The target was a bacterial DUF4188 domain-containing protein.

Target sequence: MVKNICYNQNMFIHVVLFEVKPGEVAKYRKDSLMWARHTKKAGGFAAYHTMKRYGFKDQYASVYQWAKKSDHDRFMRKYHDWLVAKSKAKVKVLGYYNLKAIDGLENNC

Starting antibody Fv, numbered sequentially along each chain: VH: QVQLVQSGAEVKKPGASVKVSCKAFGYISKYSNTHWVRQAPGQGLEWVGWISSDDPEANYAQKFQGRVTMTRDTSISTAYMELSRLRSDDTAVYYCARLIRIDTRSIIWGQGTMVTVSS VL: DIQMTQSPSSVSASVGDRVTIACRASESIDDDLNWYQQRPGKAPQLLIYAADSLQSGVPSRFSGSGSGTDFTLTINSLQPEDFATYYCQQYLTISSTFGGGTKLEIK

Predicted starting complex, target first:
């Protein structure tokens, strides 16, 4: 039996969960877009979304999808401190979530 | 509690090399680079460069290209800066610095290492 | 490397004065500029980032302005603890440069 793989078996998702007070939301969204534009140019970038967390006041997630973990790590080693310096919003980091796909089913498959 | 501890003061002759260490105590993200900044007596701050804490990627100020080498040993949480072909105007306090929290932009500095270059 | 020129190199002022310190970049750095305070014998401390954003814990008498090549740090109502040396730093790219510093002395 031949199985067709219908998802990226190495997919890596990096999530940063933030608390962002209402007065900082505009800056946070601008910072997030700035980060996303730099990651979009990097090898292995797949997608980025700024997400609002359901059920929690003032909580947002920055969600990055990469072809593989090494693509994310290479980008972060070079640009992390620099992009933090360029960021303007006063935010609180609530958590980091680093996830690799172990199973998947994507649409049109 | 996060802390950066640097190696002790050094006295060197012109033409020699010096290697300064910066050891981290406590947790710091692997994406936080070690920056090196020097200050000659009575003078201003001068950025020397940075090194990645996770691999040997480094970025140096143009003035130091060819004379500075930054390395690291992740097993002991230590970064190094080596400056070669020393001359008297390399006499300075050498600081390491790292970003330890991105949300508050908290930067921690080592205590500084005095390097004196004299005949 | 981008050169950063600070002026004046020193300034004498009295408690309660308003002081303005200038920093000029050799090319546009947008708003990628930090201001640091350094007291004698101490490591530098971040005051202002992104040209005009106040670091947490810094008194509101400090403010920054400017973009492109011309930047200022202003201290309203100078306090005794403000006598120190002030540095600008550009970070337009992953490389960085400090200005030459401005020493603020009590008159």
């Amino acid at each position: 039996m031949v199985k067709n793989i219908c998802y990226n078996q190495n997919m890596f998702i990096h999530v940063v969960l933030f608390e962002v007070k209402p007065g900082e939301v505009a800056k946070y969204r601008k910072d997030s877009l700035m980060w996303a534009r730099h990651t979009k140019k990097a090898g292995g970038f797949a997608a980025y979304h700024t997400m609002k967390r359901y059920g929690f006041k003032d909580q947002y997630a920055s969600v990055y999808q990469w072809a593989k973990k090494s693509d994310h790590d290479r980008f972060m080693r070079k640009y992390h401190d620099w992009l933090v310096a360029k960021s303007k919003a006063k935010v609180k980091v609530l958590g980091y979530y680093n996830l690799k796909a172990i199973d998947g089913l994507e649409n049109n498959c | 509690q996060v802390q950066l501890v640097q190696s002790g003061a050094e006295v060197k002759k012109p033409g020699a090399s010096v290697k300064v260490s910066c050891k981290a105590f406590g947790y710091i993200s692997k994406y936080s680079n070690t920056h090196w900044v020097r200050q000659a007596p009575g003078q201003g701050l001068e950025w020397v460069g940075w090194i990645s804490s996770d691999d040997p990627e480094a970025n140096y100020a143009q003035k130091f290209q060819g004379r500075v080498t930054m390395t690291r040993d992740t097993s002991i949480s230590t970064a190094y800066m080596e400056l070669s072909r020393l001359r008297s105007d390399d006499t300075a306090v050498y600081y390491c610095a790292r970003l330890i929290r991105i949300d508050t932009r908290s930067i921690i500095w080592g205590q500084g290492t005095m390097v004196t270059v004299s005949s | 490397d981008i050169q950063m020129t600070q002026s004046p190199s020193s300034v004498s002022a009295s408690v309660g004065d308003r002081v303005t310190i200038a920093c000029r970049a050799s090319e546009s750095i947008d708003d990628d500029l930090n201001w640091y305070q350094q007291r004698p014998g101490k490591a530098p401390q971040l005051l202002i980032y992104a040209a005009d954003s106040l670091q947490s814990g810094v008194p509101s008498r400090f403010s920054g302005s400017g973009s492109g090549t011309d930047f200022t740090l202003t201290i309203n109502s100078l306090q005794p603890e403000d006598f120190a040396t002030y540095y600008c730093q550009q970070y337009l790219t992953i490389s960085s440069t400090f200005g030459g510093g401005t020493k603020l002395e009590i008159k």

All structures and binding outcomes here were predicted computationally, and none was measured in an experiment.

The first mutant changed heavy-chain Ser52 to Met in CDR-H2, where the serine had only grazed target Arg77. The mutation was predicted to impair binding, so the starting design remained the reference, the best design so far. Methionine lay against target Arg77 and Lys78, but heavy-chain Tyr31 and Asp103 lost their packing on target Asp73 and Lys92, respectively. The longer side chain may have gained its contacts by displacing others.

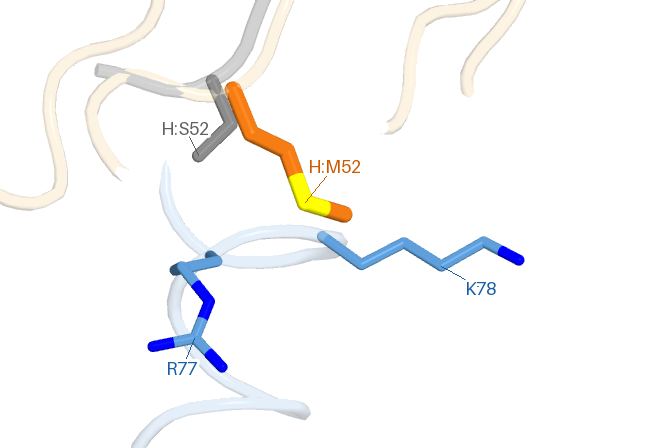
Heavy-chain Ser52 to Met beside target Arg77 and Lys78, with the old side chain gray, the new one orange and target residues blue. Here and below, any dashes link polar atoms that lie close in one sampled model; the text follows the consensus of the predictions, so the two can differ.

Heavy-chain Leu99 to Lys altered a CDR-H3 residue that had rested on target Val84. This mutant was expected to be a much weaker binder than the reference. No reliable bound structure emerged, so its contacts could not be read. Placing a charge against a hydrophobic valine was a plausible cause.

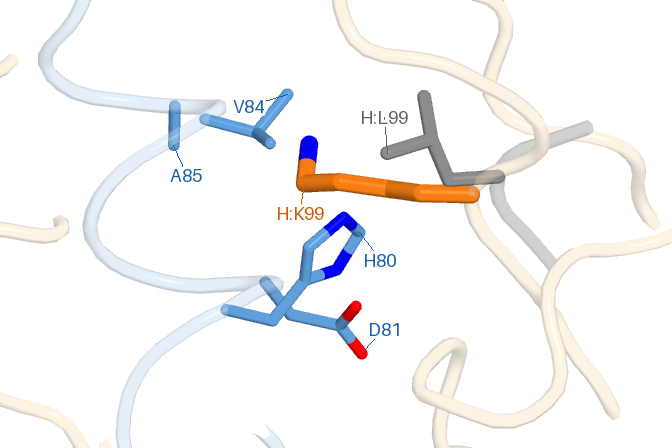
Heavy-chain Leu99 to Lys, with target His80, Asp81, Val84 and Ala85.

In CDR-L1, light-chain Asp32 to Gly removed a side chain that had packed against target Lys86 and formed a salt bridge with it. The modelled interaction got weaker. Glycine made no lasting contact, although light-chain Asp30 picked up a salt bridge to the same lysine and several heavy-chain contacts rearranged. The neighboring acid apparently could not replace the original, and glycine may also have loosened the loop.

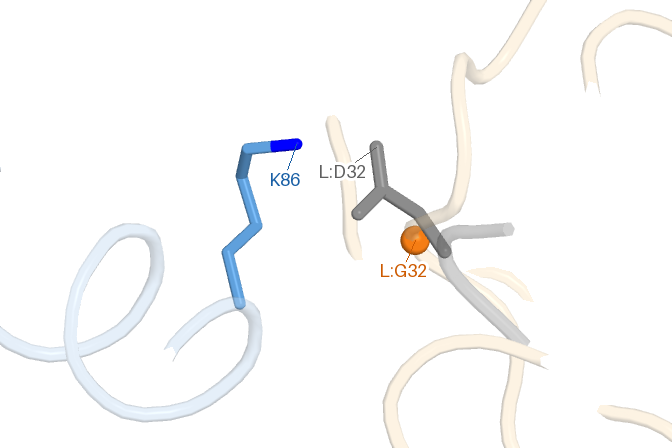
Light-chain Asp32 to Gly, with target Lys86.

Heavy-chain Leu99 to His revisited the leucine that touched target Val84. The mutant underperformed the reference in silico by a wide margin and could not be placed on the target with confidence. Histidine is usually uncharged, so this result and the lysine result together suggested a site that preferred a nonpolar side chain of leucine's shape.

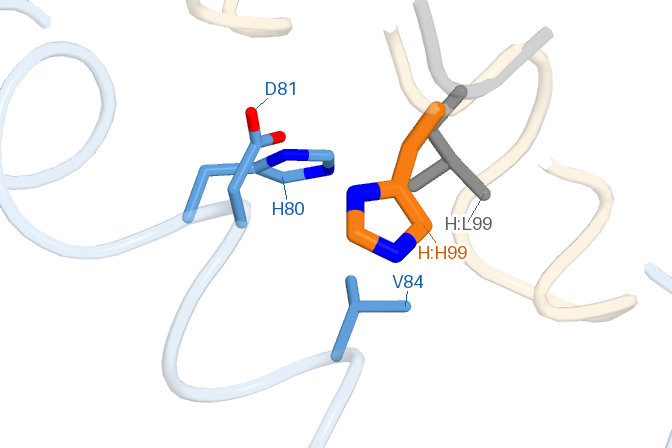
Heavy-chain Leu99 to His, with target His80, Asp81 and Val84.

Heavy-chain Asp54 to Leu replaced a CDR-H2 acid that had lain against target Arg77 in a salt bridge. The mutation was expected to reduce affinity. Leucine hardly reached the arginine, and packing on target Asp73 and Val91 was lost elsewhere. A branched hydrocarbon probably made a poor partner for this positively charged spot.

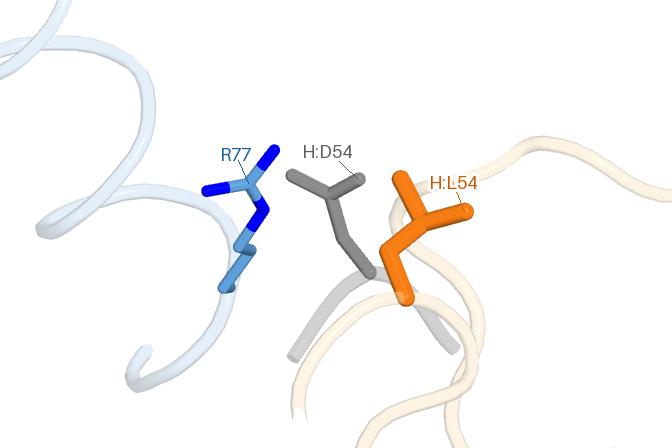
Heavy-chain Asp54 to Leu, with target Arg77.

Heavy-chain Trp50 to Gln changed a CDR-H2 residue that had only brushed target Arg77 and Lys78. Binding was predicted to be impaired, and the starting design still stood as the reference. Glutamine held no steady contact with the target. Heavy-chain Leu99 gained packing on target Asp81, but heavy-chain Tyr31 and Asp55 lost theirs on target Asp73 and Arg77. The large ring may have supported the surrounding loops despite its light direct contact.

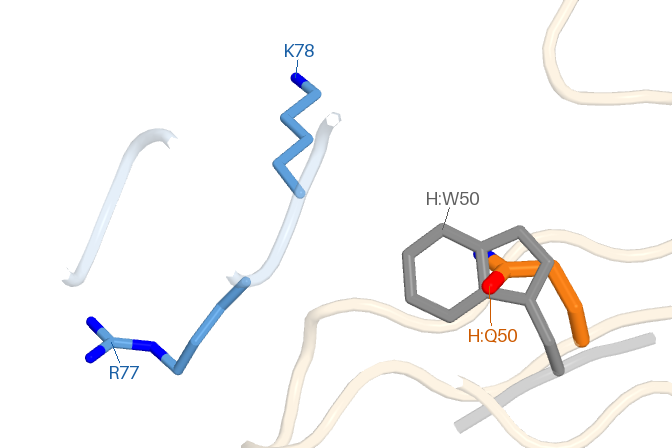
Heavy-chain Trp50 to Gln, with target Arg77 and Lys78.

Heavy-chain Tyr31 to Phe removed a hydroxyl from CDR-H1. The tyrosine had hydrogen-bonded to target Asp73 and packed against Asp73, Met76 and His80. This mutant was expected to be a stronger binder and became the reference. Phenylalanine gave up the hydrogen bond, kept the packing and extended it to target His72 and Arg77. Without a hydroxyl to accommodate, the ring probably settled more fully onto this helical surface.

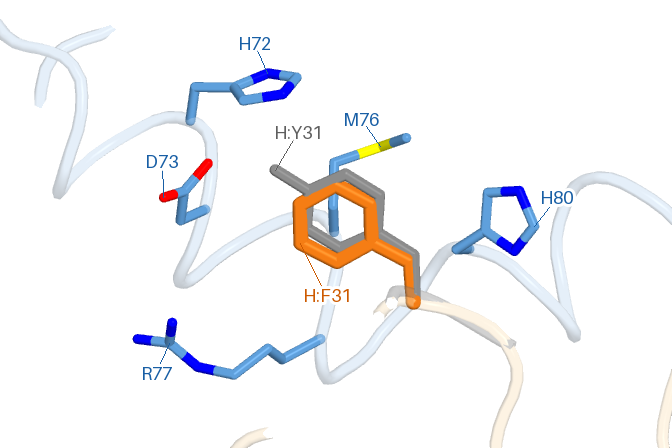
Heavy-chain Tyr31 to Phe, with target His72, Asp73, Met76, Arg77 and His80.

Heavy-chain Asp54 to Glu lengthened the CDR-H2 acid that packed and paired with target Arg77. Predicted binding was essentially unchanged, and the reference kept its aspartate. Glutamate still lay against the arginine, though without the salt bridge. Set beside the leucine mutant, this suggested that close contact or a nearby negative charge mattered more than that exact bridge.

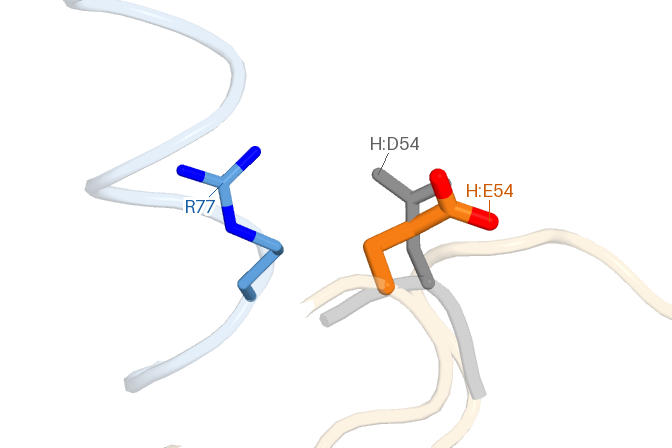
Heavy-chain Asp54 to Glu, with target Arg77.

One mutant combined light-chain Tyr49 to Glu in the framework, Leu54 to Glu in CDR-L2 and Thr93 to Val in CDR-L3. The tyrosine had packed against target Lys88 and hydrogen-bonded to its backbone and to Lys90. The leucine and threonine had used their own backbones to hydrogen-bond to target Lys90 and Trp82, respectively. The modelled interaction got far weaker, and no dependable complex was obtained. Adding acids near lysines was evidently not enough, but the loss could not be assigned to any single mutation.

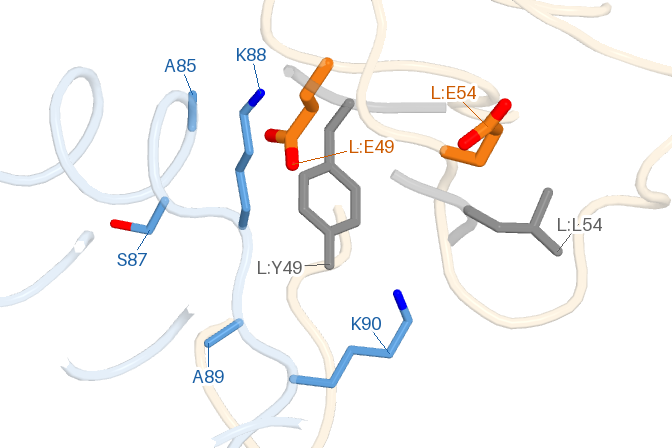
Light-chain Tyr49 to Glu and Leu54 to Glu, with target Ala85, Ser87, Lys88, Ala89 and Lys90.

Heavy-chain Asp55 to Gly removed another CDR-H2 acid that had packed against target Arg77 in a salt bridge. The mutation was expected to enhance affinity and joined Phe31 in the reference. Glycine scarcely touched the arginine, but heavy-chain Glu57 took over both the packing and the salt bridge, while heavy-chain Trp50 settled against target Lys78. Glycine may have eased the loop's turn or relieved crowding among its acids.

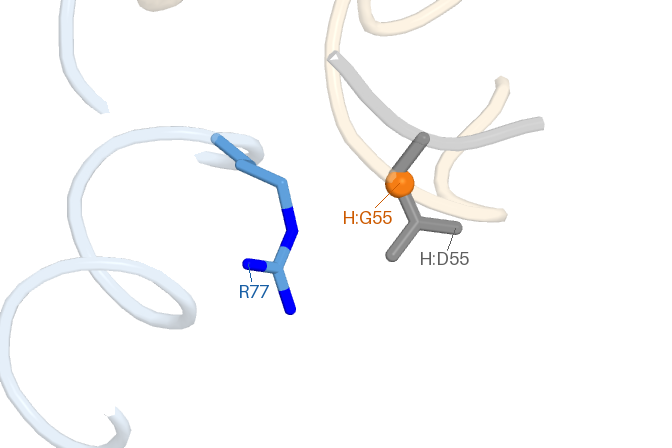
Heavy-chain Asp55 to Gly, with target Arg77.

Light-chain Ser96 to Trp enlarged a CDR-L3 residue that had made no consistent target contact. The mutation was predicted to impair binding severely. Tryptophan found no steady contact either. Heavy-chain His35 lost its hydrogen bond to target Asp81, and heavy-chain Ile102 and Asp103 lost contacts with target Val93, although heavy-chain Leu99 gained packing on target Asp81. The bulky ring probably acted indirectly, by disturbing the adjacent heavy-chain loops.

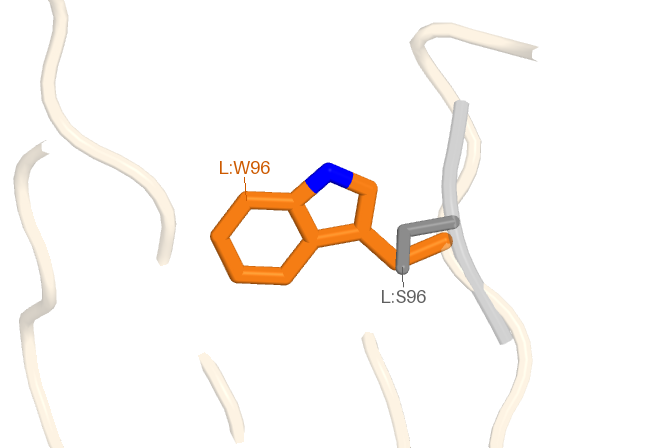
Light-chain Ser96 to Trp, with the old binder laid onto the new pose and no target residue near enough to draw.

Light-chain Ser53 to Thr added a methyl group to a CDR-L2 residue with no stable hold on the target. The mutant performed about like the reference in silico and was not kept. Threonine just reached target Lys90. Light-chain Tyr49 lost its hydrogen bond to that lysine while the light-chain Leu92 backbone gained one to target Lys86, changes that may have cancelled out.

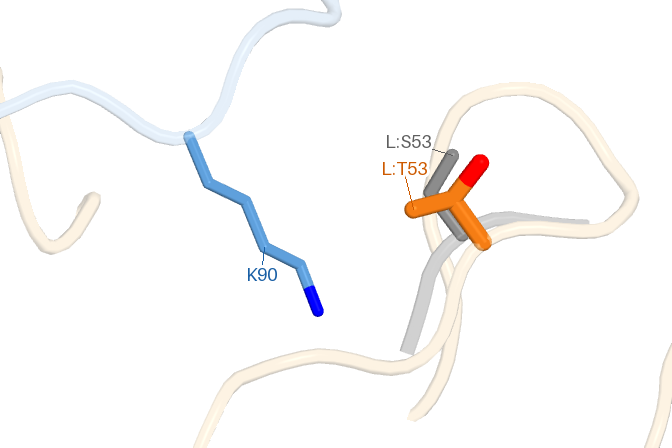
Light-chain Ser53 to Thr, with target Lys90.

Heavy-chain Ser29 to Tyr replaced a CDR-H1 serine that had no persistent target contact. Expected affinity stayed about the same, and the reference was retained. The new ring leaned on target His80, but that contact alone seemed to add little.

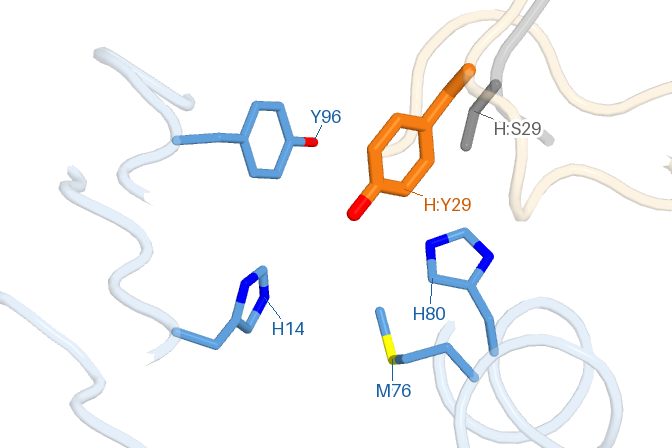
Heavy-chain Ser29 to Tyr, with target His14, Met76, His80 and Tyr96.

Another mutant combined heavy-chain Phe31 to Gly, Glu57 to Tyr and Arg105 to Ala, one in each heavy-chain CDR. The phenylalanine had covered target His72, Asp73, Met76, Arg77 and His80, with its backbone hydrogen-bonded to His80. The glutamate had packed and paired with target Arg77, and the arginine had hydrogen-bonded to the backbone of target Ser87. This mutant was expected to be a far weaker binder, and its position on the target was too uncertain to interpret. Losing the ring and the salt bridge was a plausible cause, though the mutations were not tested separately.

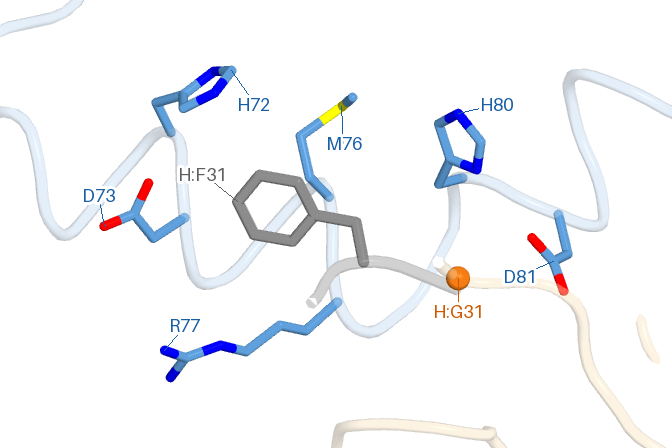
Heavy-chain Phe31 to Gly, with target His72, Asp73, Met76, Arg77, His80 and Asp81.

Heavy-chain Ser29 to Tyr was then combined with heavy-chain Ile102 to Thr and Arg105 to Leu, both in CDR-H3. The serine had lacked a steady contact, the isoleucine had rested on target Val84 and Val93, and the arginine had hydrogen-bonded to the target Ser87 backbone. The mutant outperformed the reference in silico and replaced it.

Heavy-chain Tyr29 now lay against target Met76, His80 and Tyr96, heavy-chain Leu105 packed against target Ala85, and heavy-chain Thr102 only skimmed target Val91. Nearby, heavy-chain Asp103 traded its hydrogen bond to the target Val93 backbone for a backbone-to-backbone bond with Val91. Heavy-chain Thr104 met target Lys90, heavy-chain Leu99 shifted from target Val84 to Asp81, and heavy-chain Lys30 lost its salt bridge to target Asp73. Because Tyr29 alone had been neutral, the gain probably required one or both CDR-H3 mutations, perhaps acting together with the tyrosine.

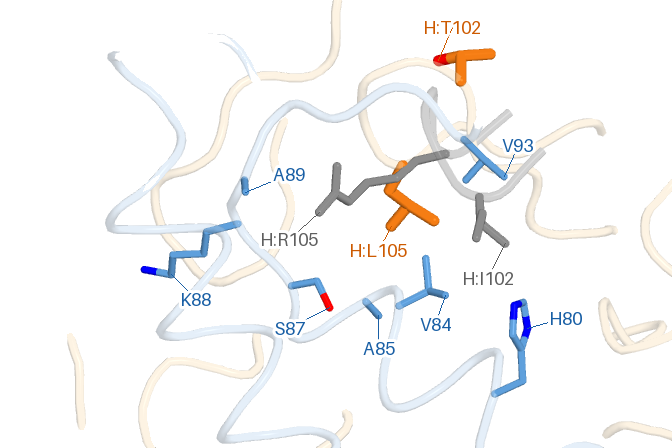
Heavy-chain Arg105 to Leu and Ile102 to Thr, with target His80, Val84, Ala85, Ser87, Lys88, Ala89 and Val93.

This mutant was the best overall, carrying heavy-chain Tyr29, Phe31, Gly55, Thr102 and Leu105 with an unchanged light chain. It was expected to be a much stronger binder than the starting design, and its interface was modelled with confidence.

Final sequence: VH: QVQLVQSGAEVKKPGASVKVSCKAFGYIYKFSNTHWVRQAPGQGLEWVGWISSDGPEANYAQKFQGRVTMTRDTSISTAYMELSRLRSDDTAVYYCARLIRTDTLSIIWGQGTMVTVSS VL: DIQMTQSPSSVSASVGDRVTIACRASESIDDDLNWYQQRPGKAPQLLIYAADSLQSGVPSRFSGSGSGTDFTLTINSLQPEDFATYYCQQYLTISSTFGGGTKLEIK

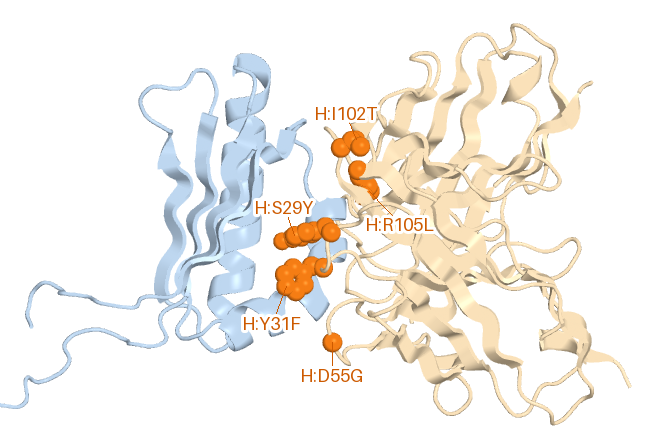
The final complex, with the target pale blue, the binder pale orange and side chains that differ from the start as orange spheres.

Overall, the predictions favored aromatic rings against target Met76 and His80, with phenylalanine preferred to tyrosine at heavy-chain 31. Tyrosine at heavy-chain 29 was favored only as a set with Thr102 and Leu105. Around target Arg77 and Lys78, the preferred heavy-chain loop had acids at 54 and 57, glycine at 55, a small serine at 52 and tryptophan at 50. Heavy-chain 99 did best as leucine. Light-chain Asp32 paired with target Lys86 and was worth keeping. Light-chain Asp31 and Asp52 paired with target Lys88, and light-chain residues 91 to 94 held target Trp82, largely through backbone hydrogen bonds, though none of these was varied alone. The predictions disfavored lysine or histidine at heavy-chain 99, added bulk at heavy-chain 52 or light-chain 96, and loss of the acid at heavy-chain 54 or light-chain 32.